Biochemist: The target is HPr, a phosphocarrier protein from Bacillota, and the binder is a nanobody.

Target sequence: MKSKIVEVKNATGLHARPASGFAKLATAQKCEVFLEKDGNKINAKSILGILTLAIGQGSKVTIITDGVNEEASLKELVDFVGQLED

Starting nanobody: EVQLVESGGGLVKPGGSLRLSCAASGFTISDYIMAWFRQAPGKEREFVSAIRTNGSTNYADSVKGRFTISRDNAKNSLYLQMNSLRAEDTAVYYCAALLMRRYPSGRVVEDKYWGQGTLVTVSS

Predicted starting complex, target first:
């Protein structure tokens, strides 16, 4: 299991299209992928699950990968969040 | 058959209150993440609040302190108490249920259900 805390800096955060993009990327990973914010953990392969975390601009969230290729998957997911523009 | 039926919407003046209800049938709400979403005309559907299977809750920043989510497992119903309403709260409010299932094959499937929505209009 690997994890990293990231700050979400784009204006819309992980809502709407960014949430869909993150869930799609997470679904492509061979490992389990979770997001955690304020003590609430969800399966990040679920668009609705991501939306229930209410991740807005300035939010600090933990990305968690567990399983096959977890380190590479974590880096890819962290980079996705860091590259969000809007 | 799974059904989520919202009620309690209506017209209210700014500063007023409304209580939304969502009656669920065909499943047990305590097994699901239950949530409220809303969609204003011309805008994307946005998260309002959720209550998880363990009873923990979270809220969109725009509604914290004004809205309270709750559920009554015996009535299989979800509620949203909305206080200090503002014009920007005008939207269709949707009840939603979410459960992630993992099959023995390793396949992960999302169970998700939506209601038809109830309109809340906040206007002078």
């Amino acid at each position: 299991m690997k994890s990293k805390i990231v700050e979400v800096k784009n204006a819309t955060g992980l809502h709407a299209r960014p949430a869909s993009g993150f869930a799609k990327l997470a679904t492509a990973q061979k490992c389990e992928v979770f997001l955690e914010k304020d003590g609430n953990k969800i399966n990040a392969k679920s668009i609705l699950g991501i939306l229930t975390l209410a991740i807005g601009q300035g939010s600090k969230v933990t990305i968690i990968t567990d399983g096959v290729n977890e380190e590479a998957s974590l880096k890819e997911l962290v980079d996705f969040v860091g590259q969000l523009e809007d | 058959e799974v059904q989520l039926v919202e009620s309690g919407g209506g017209l209210v003046k700014p500063g007023g209150s409304l209580r939304l209800s969502c009656a669920a049938s065909g499943f047990t709400i305590s097994d699901y993440i239950m949530a409220w979403f809303r969609q204003a005309p011309g805008k994307e559907r946005e998260f309002v609040s959720a209550i998880r299977t363990n009873g923990s809750t979270n809220y969109a920043d725009s509604v914290k302190g004004r809205f309270t989510i709750s559920r009554d497992n015996a009535k299989n119903s979800l509620y949203l108490q909305m206080n200090s309403l503002r014009a920007e709260d005008t939207a269709v409010y949707y009840c939603a249920a979410l459960l992630m299932r993992r099959y023995p094959s390793g396949r992960v499937v999302e169970d998700k259900y939506w209601g038809q929505g109830t309109l809340v209009t906040v206007s002078s």

What is the site like?

Structural biologist: It spans strands bearing HPr's Glu32, Phe34 and Asn40 to Asn43, loop residues Ser46 and Ala54, and a helical stretch from Leu48 to Leu53. All structures and outcomes here are model predictions, plausible but untested. Numbering runs sequentially along each chain, with no antibody scheme.

Biochemist: What does Ala50Tyr do in the nanobody's CDR2?

Structural biologist: It makes a poorer predicted binder than the start. Alanine rests against target Thr52, while the tyrosine variant cannot be placed reliably. There may be too little room for a ring.

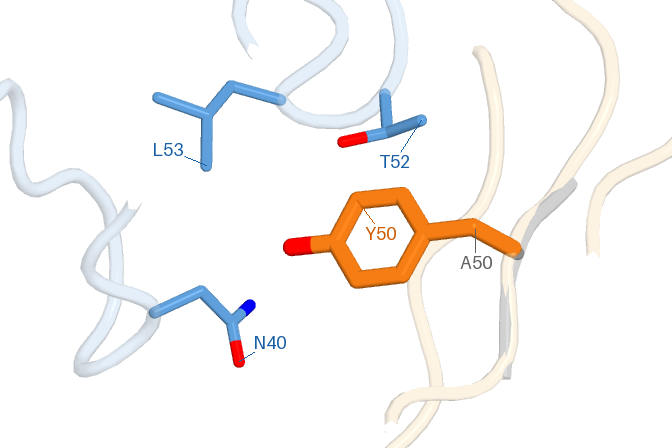
Ala50Tyr is overlaid near target Asn40, Thr52 and Leu53, with the old side chain gray, the new one orange and target residues blue. In every panel, a dashed line is a polar contact in that particular model; the text follows the consensus of the predictions, so the two can differ.

Biochemist: And Glu110Asp, in CDR3?

Structural biologist: Predicted affinity is far higher, making this the current lead. Aspartate keeps the hydrogen bond to target Ser46 and also touches and bonds to Asn43. The shorter side chain may let CDR3 settle closer: binder Met100 and Val108 now meet target Phe34, and Val108 also reaches Glu32. Binder Arg102 loses its salt bridge to HPr's Glu32, and Ala50 its contact with HPr's Thr52.

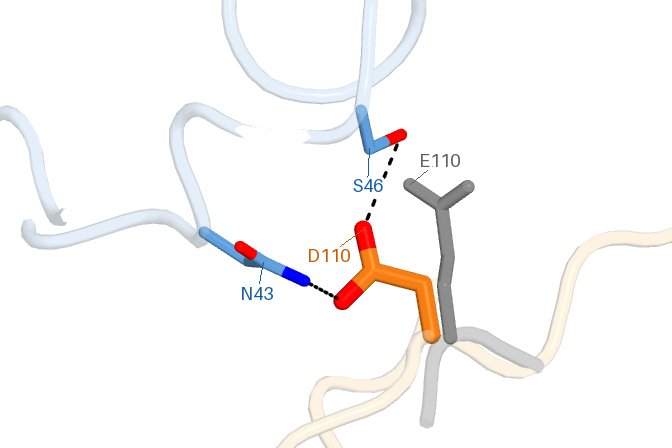
Glu110Asp is shown with target Asn43 and Ser46.

Biochemist: What about Val108Pro, in the same loop?

Structural biologist: It comes out far behind in the prediction. Proline retains valine's contacts with target Glu32 and Phe34 but loses Asn43, and binder Arg52 drops a hydrogen bond to target Thr52. Proline's rigid backbone may distort the loop.

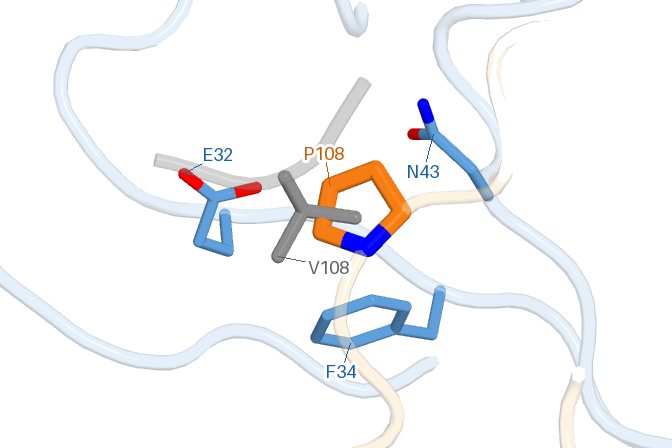
Val108Pro appears beside target Glu32, Phe34 and Asn43.

Biochemist: How does Lys112Glu, late in CDR3, fare?

Structural biologist: It is a better predicted binder and becomes the current lead. Both side chains lie against target Leu48, so the contacts don't explain the gain. Longer-range electrostatics might favor the negative charge.

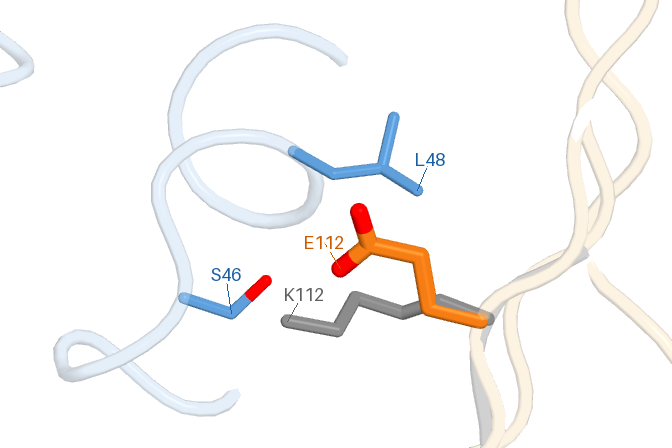
Lys112Glu is drawn with target Ser46 and Leu48.

Biochemist: And Leu98Phe, early in CDR3?

Structural biologist: Predicted affinity is much lower. Phenylalanine keeps leucine's contact with target Leu48 and adds Thr52. Touching more need not mean fitting better, and the ring may crowd the helix.

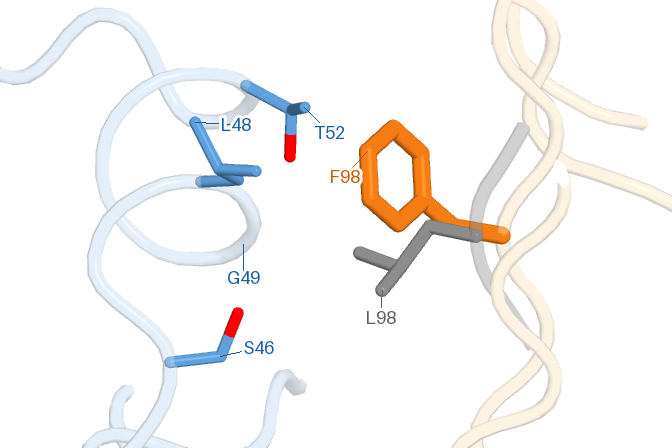
Leu98Phe is shown with target Ser46, Leu48, Gly49 and Thr52.

Biochemist: What happens with Asp110Glu/Glu112Gly?

Structural biologist: The pair falls far behind in the prediction. Position 110 loses its hydrogen bonds to target Asn43 and Ser46, glycine hardly reaches Leu48, and the nanobody shifts on HPr. Glutamate was already less favorable at 110, but glycine's share can't be separated out.

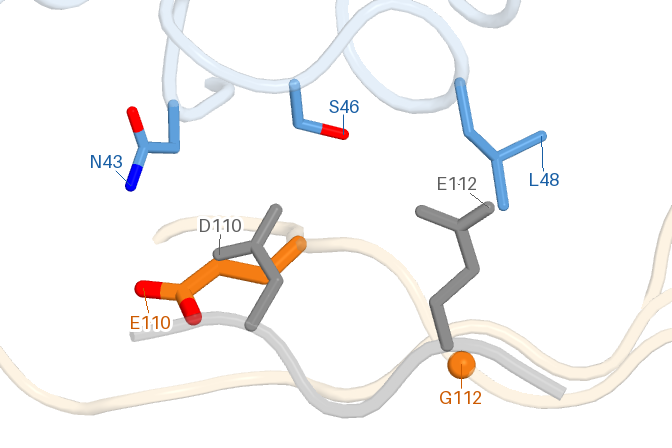
Asp110Glu/Glu112Gly appears with target Asn43, Ser46 and Leu48.

Biochemist: What does Val108His give?

Structural biologist: A poorer predicted binder. Histidine still touches target Phe34, but backbone hydrogen bonds replace valine's packing against Glu32 and Asn43. The compact, branched valine seems to suit this surface better.

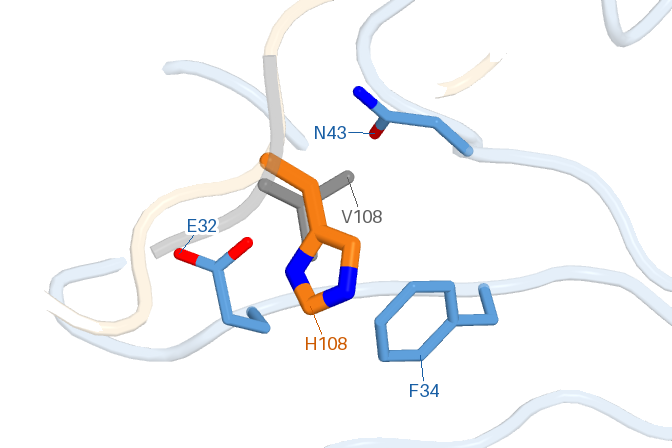
Val108His is drawn beside target Glu32, Phe34 and Asn43.

Biochemist: And Arg52Glu/Asn58Asp, both in CDR2?

Structural biologist: Predicted affinity is far lower. In the current lead, Arg52 touches target Asn40, and both residues hydrogen-bond to target Thr52. The variant has no dependable docking arrangement. Carboxylates cannot donate hydrogen bonds, which may matter, though neither change can be blamed alone.

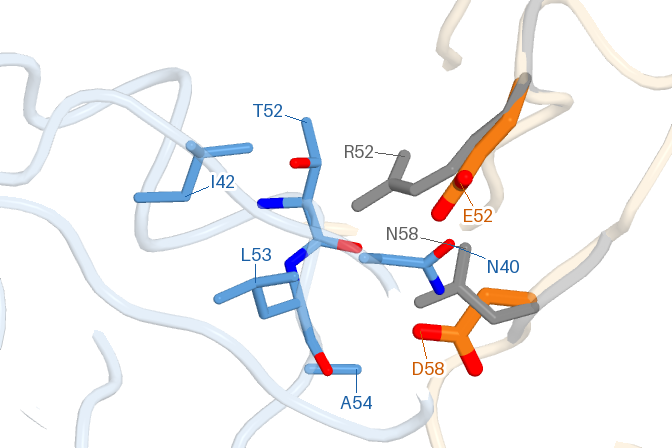
Arg52Glu/Asn58Asp is overlaid near target Asn40, Thr52, Leu53 and Ala54.

Biochemist: How about Arg52Asn/Asp110Leu?

Structural biologist: This is a much poorer predicted binder, and its placement is uncertain. It removes both the arginine that bonds to target Thr52 and the aspartate that bonds to Asn43 and Ser46. Either loss could contribute.

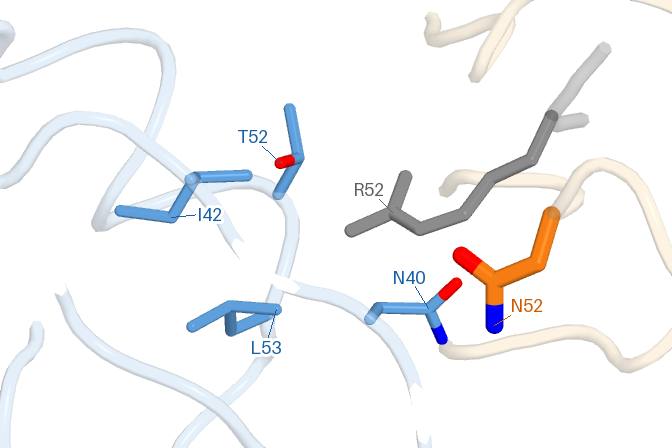
The Arg52Asn change is shown with target Asn40, Ile42, Thr52 and Leu53.

Biochemist: And Asn58Phe/Arg107Lys, spanning CDR2 and CDR3?

Structural biologist: The prediction puts it far behind. Phenylalanine gives up asparagine's hydrogen bond to the target's Thr52 backbone and only grazes Thr52 and Ala54. Either residue at 107 merely brushes target Glu32, so I suspect position 58, though this pair can't establish that.

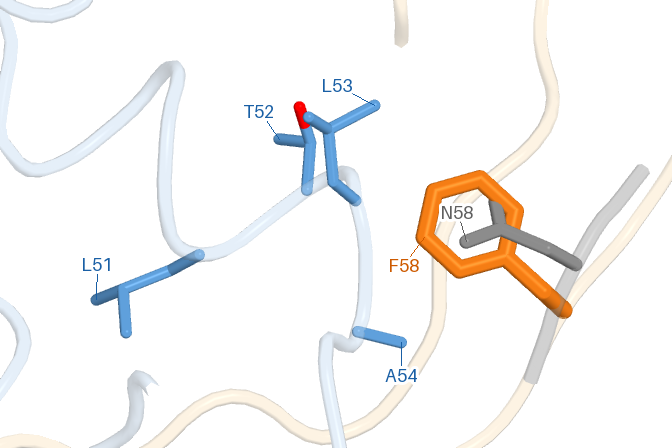
The Asn58Phe change appears with target Leu51, Thr52, Leu53 and Ala54.

Biochemist: What about Arg52Phe/Arg102Leu?

Structural biologist: Predicted affinity is higher, and this becomes the current lead. Phe52 trades arginine's hydrogen bonds for packing against target Thr52 and Leu53, while still touching Asn40. In CDR3, Leu102 stays against target Phe34 and removes a positive charge near target Lys41. Binder Ile33 and Ala50 also meet target Thr52, and binder Asn54 bonds to target Asn40. Better packing, less repulsion or both could be responsible.

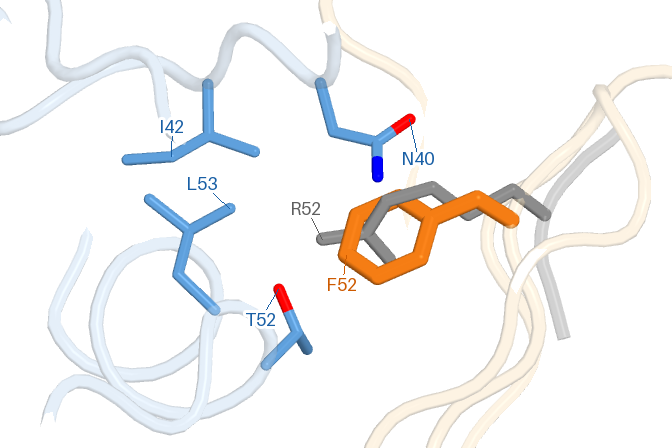
The Arg52Phe change is drawn with target Asn40, Ile42, Thr52 and Leu53.

Biochemist: How does Asp110Tyr compare?

Structural biologist: It is a far poorer predicted binder. Tyrosine touches target Asn43 without aspartate's hydrogen bond. Binder Val108 and Glu112 also lose target Asn43 and Leu48, respectively, suggesting that the ring displaces its neighbors.

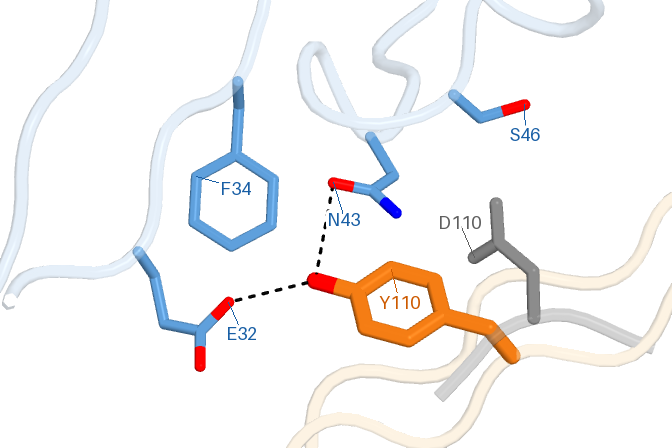
Asp110Tyr is shown with target Glu32, Phe34, Asn43 and Ser46.

Biochemist: And Leu102Phe?

Structural biologist: Predicted affinity is about the same, so leucine stays. Both residues sit against target Phe34, which apparently accepts either hydrophobic partner. Binder Asp110 regains a hydrogen bond to target Ser46 without evident benefit.

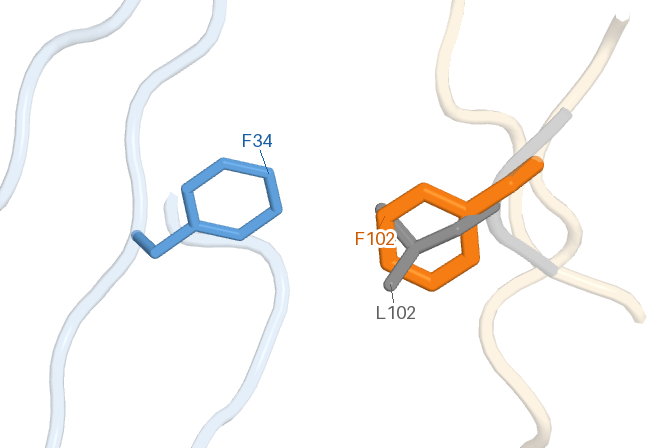
Leu102Phe appears beside target Phe34.

Biochemist: What does Arg107Lys do alone?

Structural biologist: It comes out roughly level in the prediction and isn't kept. Both residues only skim target Glu32, though binder Leu102 loses contact with target Phe34. This supports Asn58Phe as the costly half of the earlier pair, albeit in a different background.

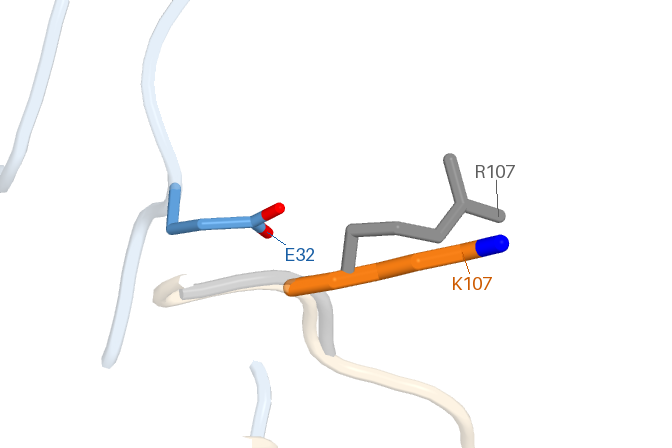
Arg107Lys is drawn with target Glu32.

Biochemist: And Met100Ser, in CDR3?

Structural biologist: Predicted affinity is much lower. Methionine stretches across target Phe34, Lys41, Ile42 and Asn43, whereas serine scarcely reaches Asn43. Binder Val108 also loses target Phe34 and Asn43. A small polar residue probably leaves this strand surface uncovered.

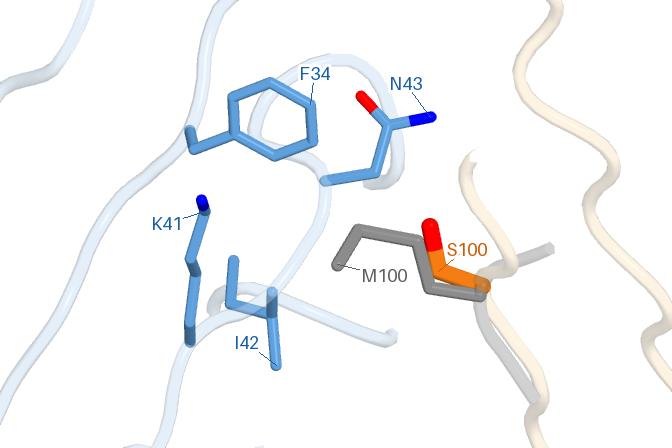
Met100Ser is shown with target Phe34, Lys41, Ile42 and Asn43.

Biochemist: Where does Glu112Asp land?

Structural biologist: Behind the current lead in the prediction. Aspartate preserves the charge but nearly loses glutamate's contact with target Leu48, so reach seems to matter here.

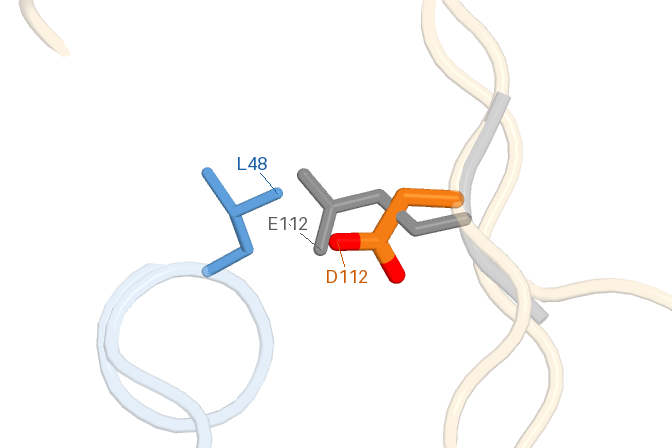
Glu112Asp appears beside target Leu48.

Biochemist: What about Asn58Met?

Structural biologist: That variant is a much poorer predicted binder. Asparagine hydrogen-bonds to the backbone of target Thr52 and Leu53 and touches Ala54, while methionine just leans on Leu53. New hydrogen bonds from binder Val108 and Asp110 apparently can't compensate.

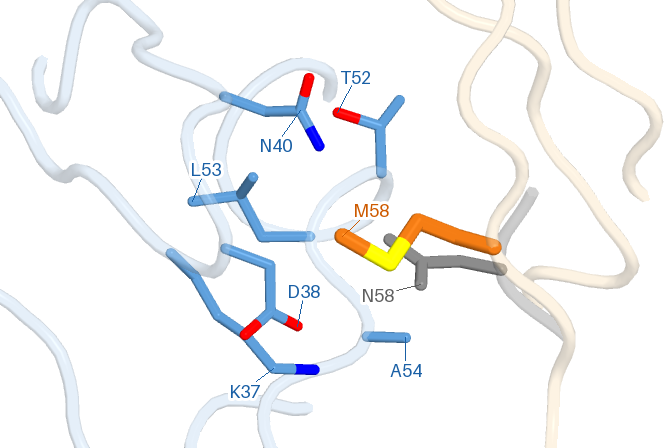
Asn58Met is drawn with target residues including Thr52, Leu53 and Ala54.

Biochemist: And Asp110Ala?

Structural biologist: Predicted affinity is far lower. Alanine loses the hydrogen bond to target Asn43 and makes only glancing contact there and at Ser46, while binder Met100 parts from target Phase34. Being short seems insufficient without the polar group.

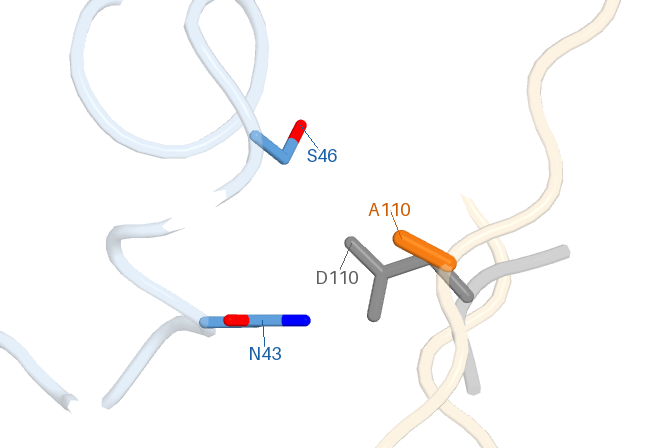
Asp110Ala is shown with target Asn43 and Ser46.

Biochemist: Which variant is best overall?

Structural biologist: The one carrying Arg52Phe/Arg102Leu/Glu110Asp/Lys112Glu. It is a far better predicted binder than the start, with a confidently modelled interface.

Its sequence: EVQLVESGGGLVKPGGSLRLSCAASGFTISDYIMAWFRQAPGKEREFVSAIFTNGSTNYADSVKGRFTISRDNAKNSLYLQMNSLRAEDTAVYYCAALLMRLYPSGRVVDDEYWGQGTLVTVSS

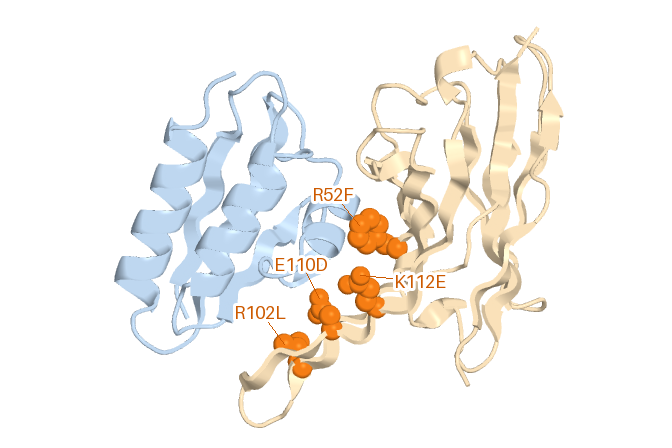
The whole complex shows HPr in pale blue and the nanobody in pale orange, with side chains that differ from the start as orange spheres.

Biochemist: So what does this target want from a binder?

Structural biologist: Along HPr's strands, the predictions favor a short hydrogen-bond acceptor, binder Asp110, facing target Asn43. Around it they favor hydrophobic cover for target Phe34: a long methionine at 100, a compact valine at 108, and leucine or phenylalanine at 102.

At the helix, they favor binder Asn58, whose amide bonds to the target backbone, and a small Ala50 against target Thr52. Binder Phe52 fits alongside, though its benefit is seen only together with Leu102. Target Leu48 is best met by binder Leu98 and the longer acid, Glu112. Framework Phe37, Phe47 and Trp114 also cover the helix, but no variant tests them.

The predictions argue against aromatic bulk at binder positions 50 and 98, proline or histidine at 108, shortening 100 or 112, and hydrophobic replacements at 58 or 110. Even keeping the charge is no guarantee: they favor aspartate over glutamate at 110, and the reverse at 112.